The target is an ImmA/IrrE family metallo-endopeptidase from Vagococcus, possibly a single domain of it.

Target sequence: MNKLESIYNRTKTFNPFLIAEHEGIEYKYVEASLEFEGQTSNVLGKPLIILNSSLIDSPKKFVVMAHEVCHVLLHNGLISYYTLGSLQQSKMEYEANKFTSILLINFFVEHTGDMPDSFQAIKSAFMLEDDYEKFYFDWRDYYSLIFKIQYMKN

Starting binder, a 94-residue minibinder: MKVTREDVLDFLEERADEVLAMAAIARRIANGDATDADYVELARLQDKLRDEGGDLFDGPPPSAFDIFGEVFDAAVREGLTPEEFRRRLAELRR

In silico complex, binder last:
Amino acid sequence: MNKLESIYNRTKTFNPFLIAEHEGIEYKYVEASLEFEGQTSNVLGKPLIILNSSLIDSPKKFVVMAHEVCHVLLHNGLISYYTLGSLQQSKMEYEANKFTSILLINFFVEHTGDMPDSFQAIKSAFMLEDDYEKFYFDWRDYYSLIFKIQYMKN
Amino acid sequence: MKVTREDVLDFLEERADEVLAMAAIARRIANGDATDADYVELARLQDKLRDEGGDLFDGPPPSAFDIFGEVFDAAVREGLTPEEFRRRLAELRR
């Protein structure tokens, strides 16, 4: 969680699109089949997040963007995006999903002013898959960070 | 089973066409000439190589990642033919 706190201290937001903009991470919407959602690539040392244009009007874009921002910022995606082994990929994806969950709950609080009262509330807000529920319960220790930061801003 | 430098180089040689296709797309992106289909194909090839590489890259960097990165960056900058790509891999086999 030190990494999420560090990101917030630099960007002052939990909105993954604003985080990407503040961190200088380029992203592009492309027309693609619905099976493609998003992916991080590296082009001559510069990270690029590619998003399906079908997401533009969907709250799911925040899930996809948060996931890809994690790969850029936390996994040093510049080094590994072409050559990840299956074991390293599984670890990185678990970490990205955990990061995504924590980020989106903080973003929910930032947007609404209130904690989500259940997993269902955040699932509905962002169109999350049911397998995110374990991360919702696993990060309870990080709630104090969210409220601490927002309290100190006032 | 230990993964050797030669195992990584053999993997890349067997998949030279995919690596060079990715490099050509990366070059078009850098030049501002890439289409939406190019971005999708880059993502597809990236996933394919990652899946097929399996445990070849499970070891700690820098060796396996350095080899791929060096060869890929050269292919993007220089526009390597398959023959030039294989020669570059042979130079790395020391």

Nothing here was measured in the laboratory: every structure and every effect on binding is a computational prediction.

## Mutant 1: D47N

Asp47, in the binder's second helix, hydrogen-bonds to target Gln39. Changing it to asparagine is predicted to be beneficial, and this mutant replaces the starting design as the reference. Asn47 keeps the same bond. An amide can both donate and accept hydrogen bonds and costs less to shield from water than a carboxylate, which may suit the uncharged glutamine.

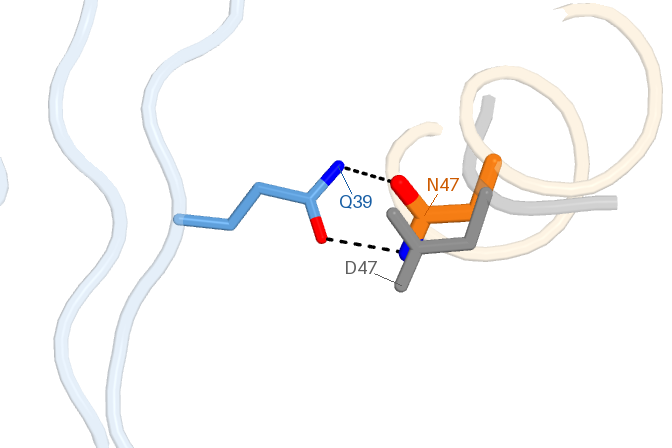
D47N beside target Gln39, with the old side chain gray, the new one orange and target residues blue. The close-ups each come from a single predicted structure, whose polar contacts are dashed; a bond that most other predictions lack is treated as absent in the text.

## Mutant 2: I29M+A43K+F68S

Each binder helix receives a change. Ile29 in the first rests on target Val43, Ala43 in the second on target Phe36 and Gln39, and Phe68 in the third on target Tyr81 and Tyr82. The mutant underperforms in silico. Met29 and Lys43 keep their partners, and the lysine adds a hydrogen bond to the backbone of target Gly38, but Ser68 only grazes target Leu84. The binder shifts, and its Gln46 loses hydrogen bonds to target Thr40 and Ser41. Removing the aromatic ring may contribute, though no change is isolated.

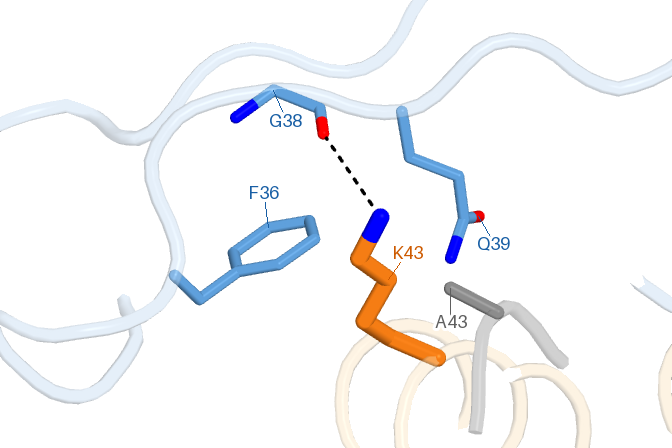
A43K with target Phe36, Gly38 and Gln39.

## Mutant 3: G69T

Gly69, in the binder's third helix, just brushes target Tyr82. Threonine here is predicted to be neutral, so the reference stands. Thr69 finds no steady partner, which suggests that the position contributes little directly.

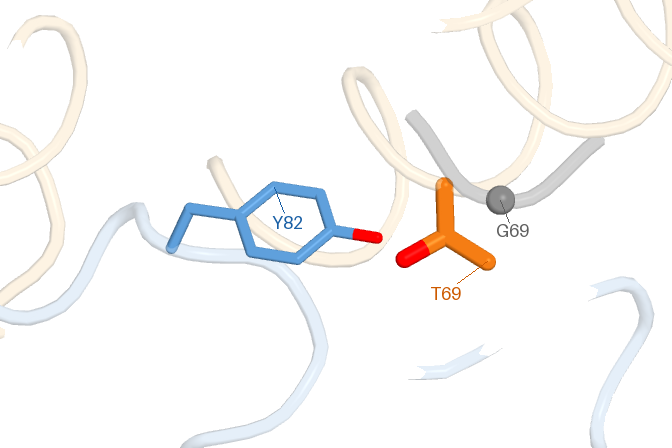
G69T near target Tyr82.

## Mutant 4: A26V+R50Q+G54A

Ala26, in the binder's first helix, scarcely reaches target Val43. In the second helix, Arg50 lies against target Leu84, and Gly54 skims Leu84 and Gly85. This mutant is more likely to bind, by the model, and becomes the reference with all three changes.

Val26 now packs against target Val43. Gln50 hydrogen-bonds to the backbone of target Ser80 and, through its own backbone, to Gln89. Ala54 rests on target Ser86 and pairs backbone to backbone with Leu84, while binder Phe57 does likewise with Ser86. Better hydrophobic filling and a secured target backbone could both help, but the credit cannot be divided.

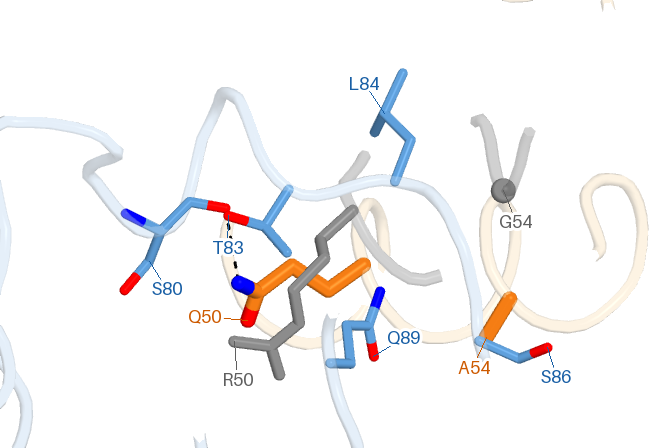
R50Q and G54A with target Ser80, Thr83, Leu84, Ser86 and Gln89.

## Mutant 5: A43G+P60R+R77Q

Binder Ala43 sits against target Phe36 and Gln39. Pro60, in the loop after the second helix, barely meets target Gln88, and Arg77, in the third helix, barely meets target Leu44. The result is a poorer predicted binder. Gln77 gains packing on Leu44 and Arg60 stays marginal, while Gly43 all but loses both partners. Glycine removes a well-placed methyl group and tends to destabilize helices, making it a plausible cause.

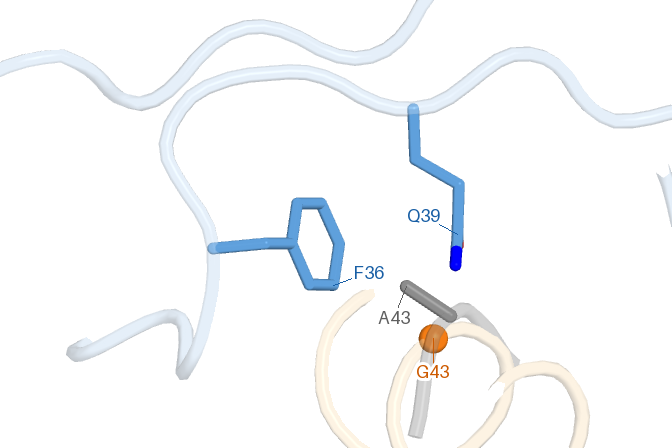
A43G with target Phe36 and Gln39.

## Mutant 6: V26T+N47H+G59D

Binder Val26 contacts target Val43, Asn47 bonds to target Gln39, and the binder's loop residue Gly59 grazes target Gly85. By the score, the mutant is about level with the reference, which is retained. Thr26, shaped much like valine, keeps its packing. His47 gives up the hydrogen bond, while Asp59 reaches target Leu87. Gains and losses may cancel, or each may be small.

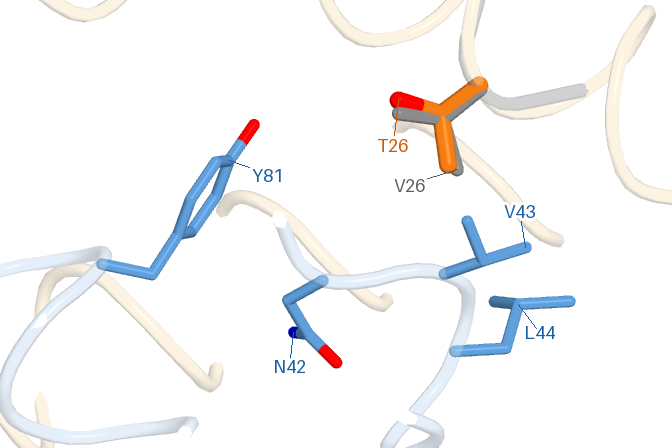
V26T among target Asn42, Val43, Leu44 and Tyr81.

## Mutant 7: F68Y

Binder Phe68, which packs against target Tyr81, gains a hydroxyl group. The change is predicted to be deleterious. Tyr68 has no steady contact, binder Phe72 also leaves Tyr81, and binder Phe57 loses its backbone pairing with target Ser86. In this setting, the larger, more polar side chain seems to unsettle its neighbors.

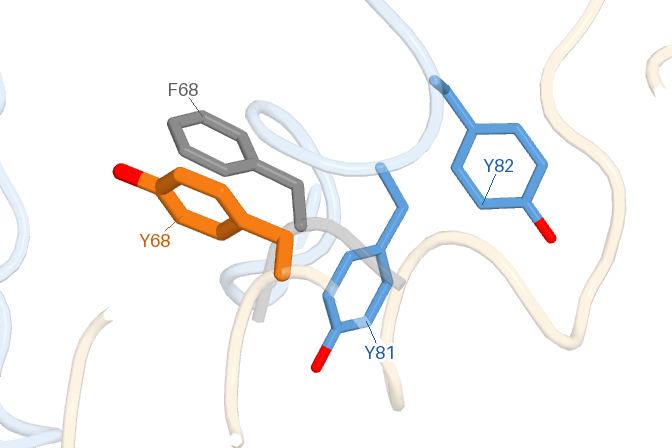
F68Y with target Tyr81 and Tyr82.

## Mutant 8: A30K+A54M+F68T

Ala30, in the binder's first helix, lies at the edge of target Val43 and Leu44. Binder Ala54 engages target Leu84 and Ser86, and Phe68 rests on target Tyr81. The mutant is far less likely to bind, by the model. Lys30 reaches Leu44, but Thr68 hardly meets the target, and Met54 trades its contacts for packing on target Gln89. The backbone bonds from binder Gln50 and Phe57 to target Gln89 and Ser86 vanish too. Methionine may be too long for this close approach, with the lost ring at 68 adding to the cost.

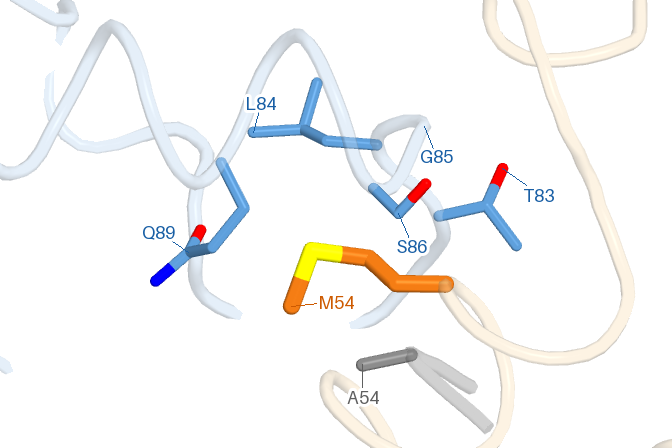
A54M with target Thr83, Leu84, Gly85, Ser86 and Gln89.

## Mutant 9: E18D+G59S+F68Y

Glu18, in the binder's first helix, has no steady target contact. Binder Gly59 skims target Gly85, and Phe68 lies on target Tyr81. The combination outperforms the reference in silico and takes its place, carrying all three changes forward.

Tyr68 now packs against target Tyr82 and Leu84. Binder Pro60, Phe65 and Phe72 gain contacts with target Gly85, Thr83 and Tyr82, respectively. Since F68Y alone was deleterious on the same reference, its companions appear to matter, although neither Asp18 nor Ser59 makes a new contact that explains why. Serine might restrain the loop in a shape that lets the third helix settle.

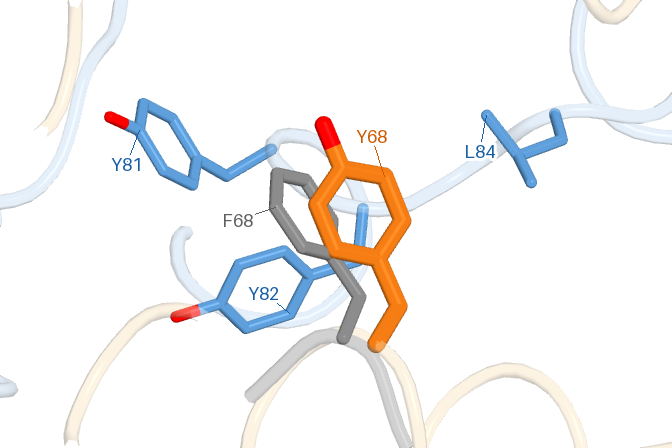
F68Y with target Tyr81, Tyr82 and Leu84.

## Mutant 10: D36L

Asp36, in the binder's second helix, packs on target Val30 and hydrogen-bonds to the backbone of Glu31. The leucine mutant is inferior by the score. Leu36 leans on target Lys28 instead, and binder Ala43 loses contact with target Gln39. Leucine's side chain cannot hydrogen-bond, so a short polar anchor that helps position the helix has probably been lost.

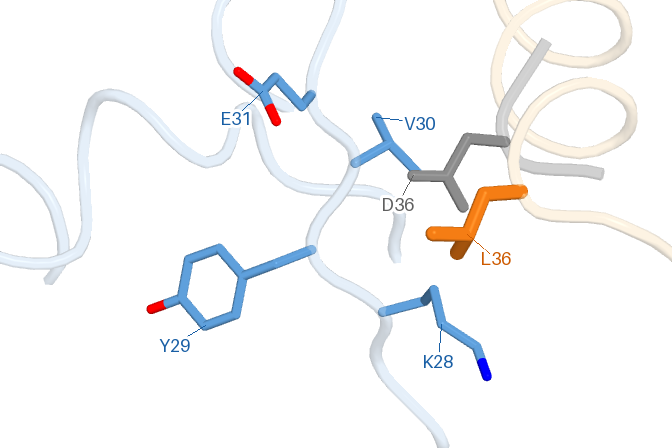
D36L with target Lys28, Tyr29, Val30 and Glu31.

## Mutant 11: A43K+F57Q+Y68H

Binder Ala43 contacts target Phe36 and Gln39. Phe57, in the binder's loop, packs on target Leu84 and bonds through its backbone to Ser86, while Tyr68 covers target Tyr82 and Leu84. The mutant is a poorer predicted binder. Lys43 keeps its partners, Gln57 pairs with the backbone of target Ser86 and Leu87, and His68 hydrogen-bonds to Tyr82. Yet neither 57 nor 68 still packs on Leu84, and binder Gln46 releases target Ser41. The new polar contacts apparently fail to repay these losses.

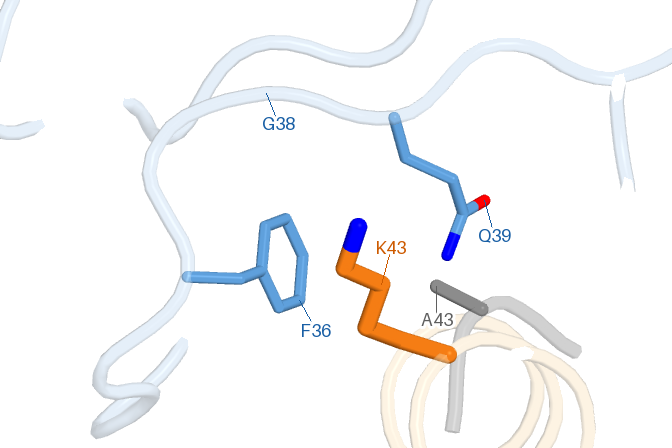
A43K with target Phe36, Gly38 and Gln39.

## Mutant 12: L49I+F57L+Y68N

Leu49, in the binder's second helix, lightly touches target Leu84, on which binder Phe57 and Tyr68 both pack. Together the changes are predicted to be deleterious. Ile49 meets target Thr83, Leu57 lies along target Leu84 to Ser86, and Asn68 keeps the old packing partners while bonding to Thr83. However, binder positions 57 and 58 both lose their backbone pairing with Ser86. Packing alone may not be enough when the loop slips out of register.

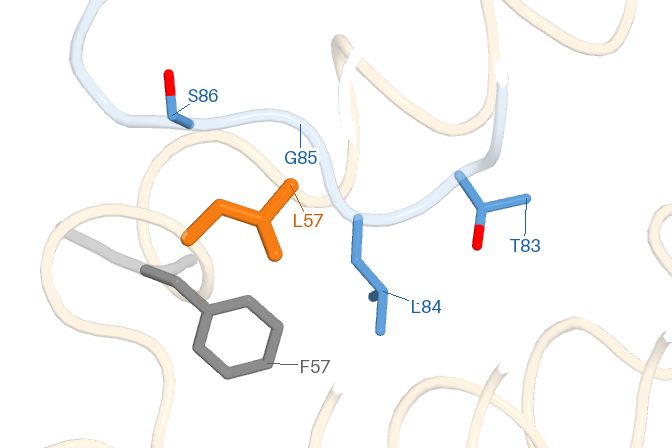
F57L with target Thr83, Leu84, Gly85 and Ser86, the old binder laid onto the new pose.

## Mutant 13: M22F+D36W+P60H

Met22, in the binder's first helix, rests on target Tyr81. Binder Asp36 holds target Val30 and Glu31, and Pro60 sits against target Gly85. This mutant underperforms by a wide margin in silico. Phe22 and His60 have no steady partners, and Trp36 packs on Glu31 without the hydrogen bond. Binder Gln46 also loses packing on target Ser41 and Tyr81. The bulky rings probably fit poorly, though their separate effects are unknown.

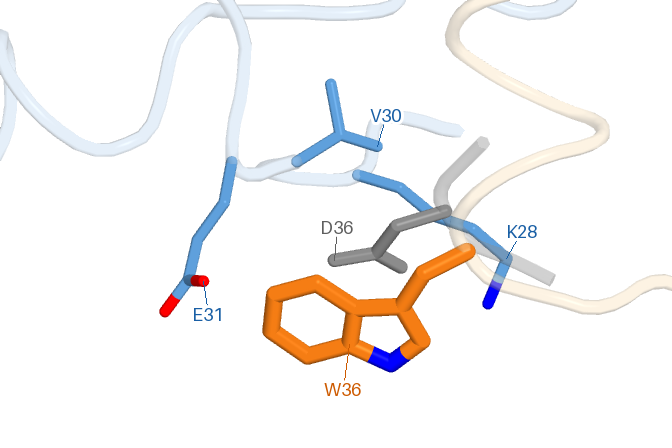
D36W with target Lys28, Val30 and Glu31.

## Mutant 14: Y68K+G69I+R77F

All three changes fall in the binder's third helix, where Tyr68 packs on target Tyr82 and Leu84, Gly69 grazes Tyr82, and Arg77 lies against target Leu44. The outcome is a much poorer predicted binder. Lys68 and Ile69 only skim target Gly77 and Leu78, and Phe77 makes no steady contact. Binder Asp58 loses its backbone bonds to target Ser86 and Leu87, suggesting that the loop relies on a well-seated third helix.

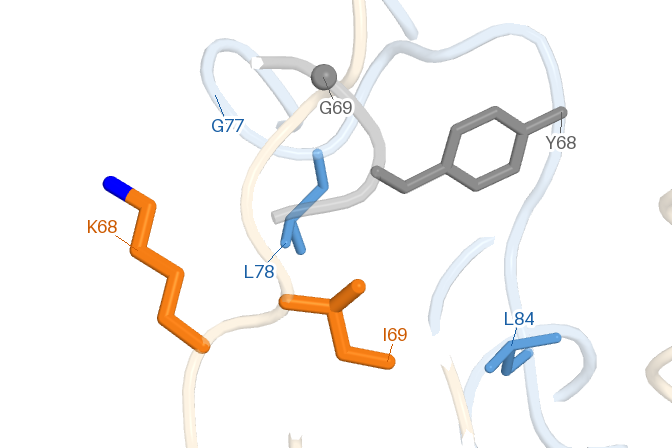
Y68K and G69I with target Gly77, Leu78 and Leu84, the old binder laid onto the new pose.

## Mutant 15: D36H+L42F+Y68H

Binder Asp36 engages target Val30 and Glu31, Leu42 in the same helix barely reaches target Ser41 and Tyr81, and Tyr68 covers target Tyr82 and Leu84. The changes are predicted to be strongly deleterious. His36 retains Val30 but not the hydrogen bond, and His68 exchanges Leu84 for Tyr81. Phe42 presses on Ser41, while binder Gln46 loses packing there and Met22 leaves Tyr81. Crowding by the new phenylalanine may compound the loss of the anchor at 36.

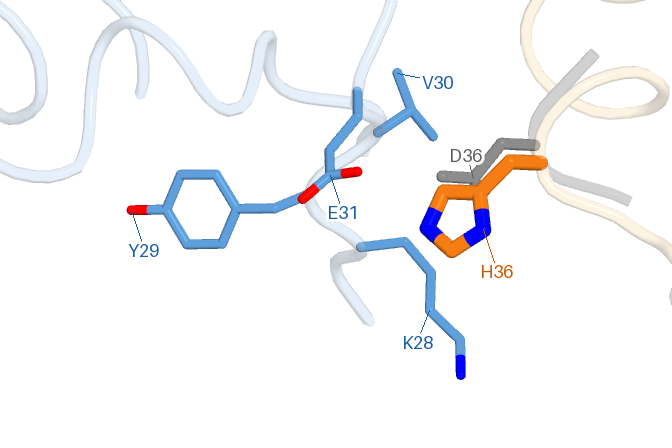
D36H with target Lys28, Tyr29, Val30 and Glu31.

## Mutant 16: D36Y+P60N+F65M

Alongside binder Asp36, with its hold on target Val30 and Glu31, this mutant alters Pro60, on target Gly85, and the third helix's Phe65, on target Thr83. It is less likely to bind, by the model. Tyr36 preserves both contacts, including the hydrogen bond, but Asn60 only brushes target Met92, and Met65 meets target Ile79. The binder shifts, and its Tyr39 comes off target Val30 and Ile50. Keeping the bond at 36 seems insufficient, perhaps because of tyrosine's bulk or the other changes.

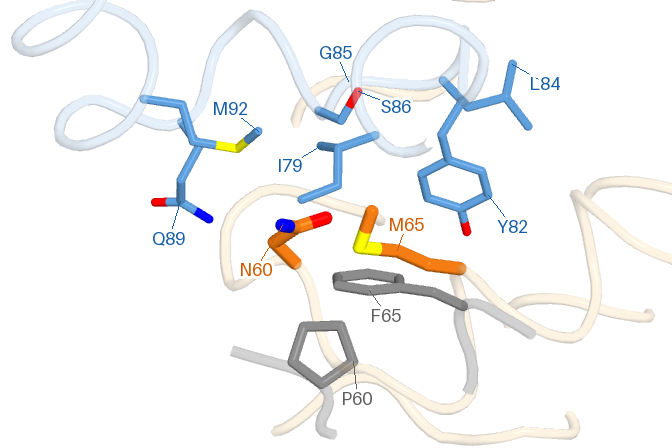
F65M and P60N with nearby target residues, including Ile79, Tyr82, Gly85 and Met92.

## Mutant 17: F65L+G69A+R77H

In the binder's third helix, Phe65 contacts target Thr83, Gly69 just touches target Tyr82, and Arg77 packs on target Leu44. By the score the mutant is inferior. None of the new residues has a steady partner, and binder Phe57 and Asp58 lose their backbone pairing with target Ser86. Since threonine at 69 was tolerated earlier, the changes at 65 and 77 are the likelier causes.

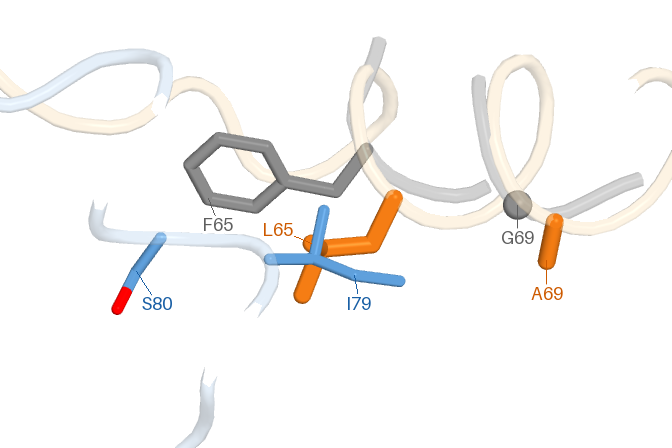
F65L and G69A with target Ile79 and Ser80, the old binder laid onto the new pose.

## What the target wants

The best design is mutant 9, which carries E18D+A26V+D47N+R50Q+G54A+G59S+F68Y. It is far superior to the start by the score, and its interface is predicted with confidence.

Final sequence: MKVTREDVLDFLEERADDVLAMAAIVRRIANGDATDADYVELARLQNKLQDEGADLFDSPPPSAFDIYGEVFDAAVREGLTPEEFRRRLAELRR

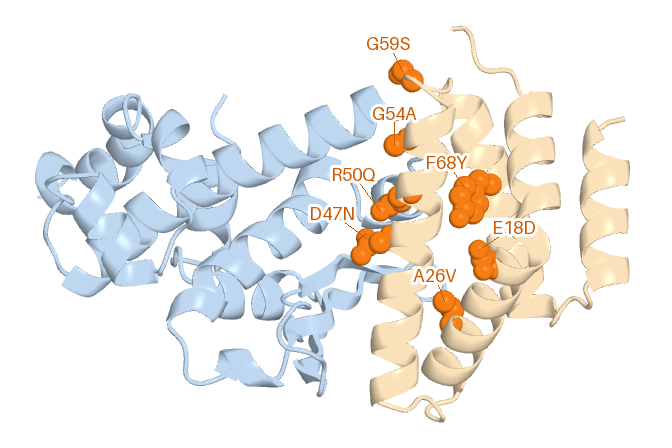
The final complex, with the target pale blue, the binder pale orange and side chains that differ from the start as orange spheres.

Along the target's strands, the predictions favor close packing and compact polar anchors. Binder Val26 and Ile29 cover target Val43, with threonine apparently tolerated at 26, and binder Tyr39 spans target Lys28, Val30, Leu48 and Ile50. The second helix does best with a short aspartate at 36 for the backbone of target Glu31, and alanine at 43 against target Phe36. Neutral amides at binder positions 46, 47 and 50 hydrogen-bond to target Thr40 and Ser41, Gln39, and Ser80, respectively.

Around target Tyr81 to Leu87, the predictions favor backbone pairing flanked by hydrophobic side chains. A small Ala54, with Phe57 and Asp58, supplies the binder's backbone bonds. Binder Phe11, Met22, Pro60, Phe65, Tyr68 and Phe72 provide the packing, though tyrosine at 68 is favored only in company with Asp18 and Ser59. Further along the third helix, Asp73 bonds to target Tyr82, and Val76 and Arg77 cover target Leu44.

The predictions disfavor leucine at binder position 36. With less certainty, because the changes came in groups, they also disfavor rings at 22, 36 and 42, glycine or lysine at 43, a long side chain at 54, replacing Pro60, and giving up the six-membered aromatic rings at 57, 65 and 68. A new local contact is seldom predicted to pay if it disturbs Gln46 or the loop's backbone pairing.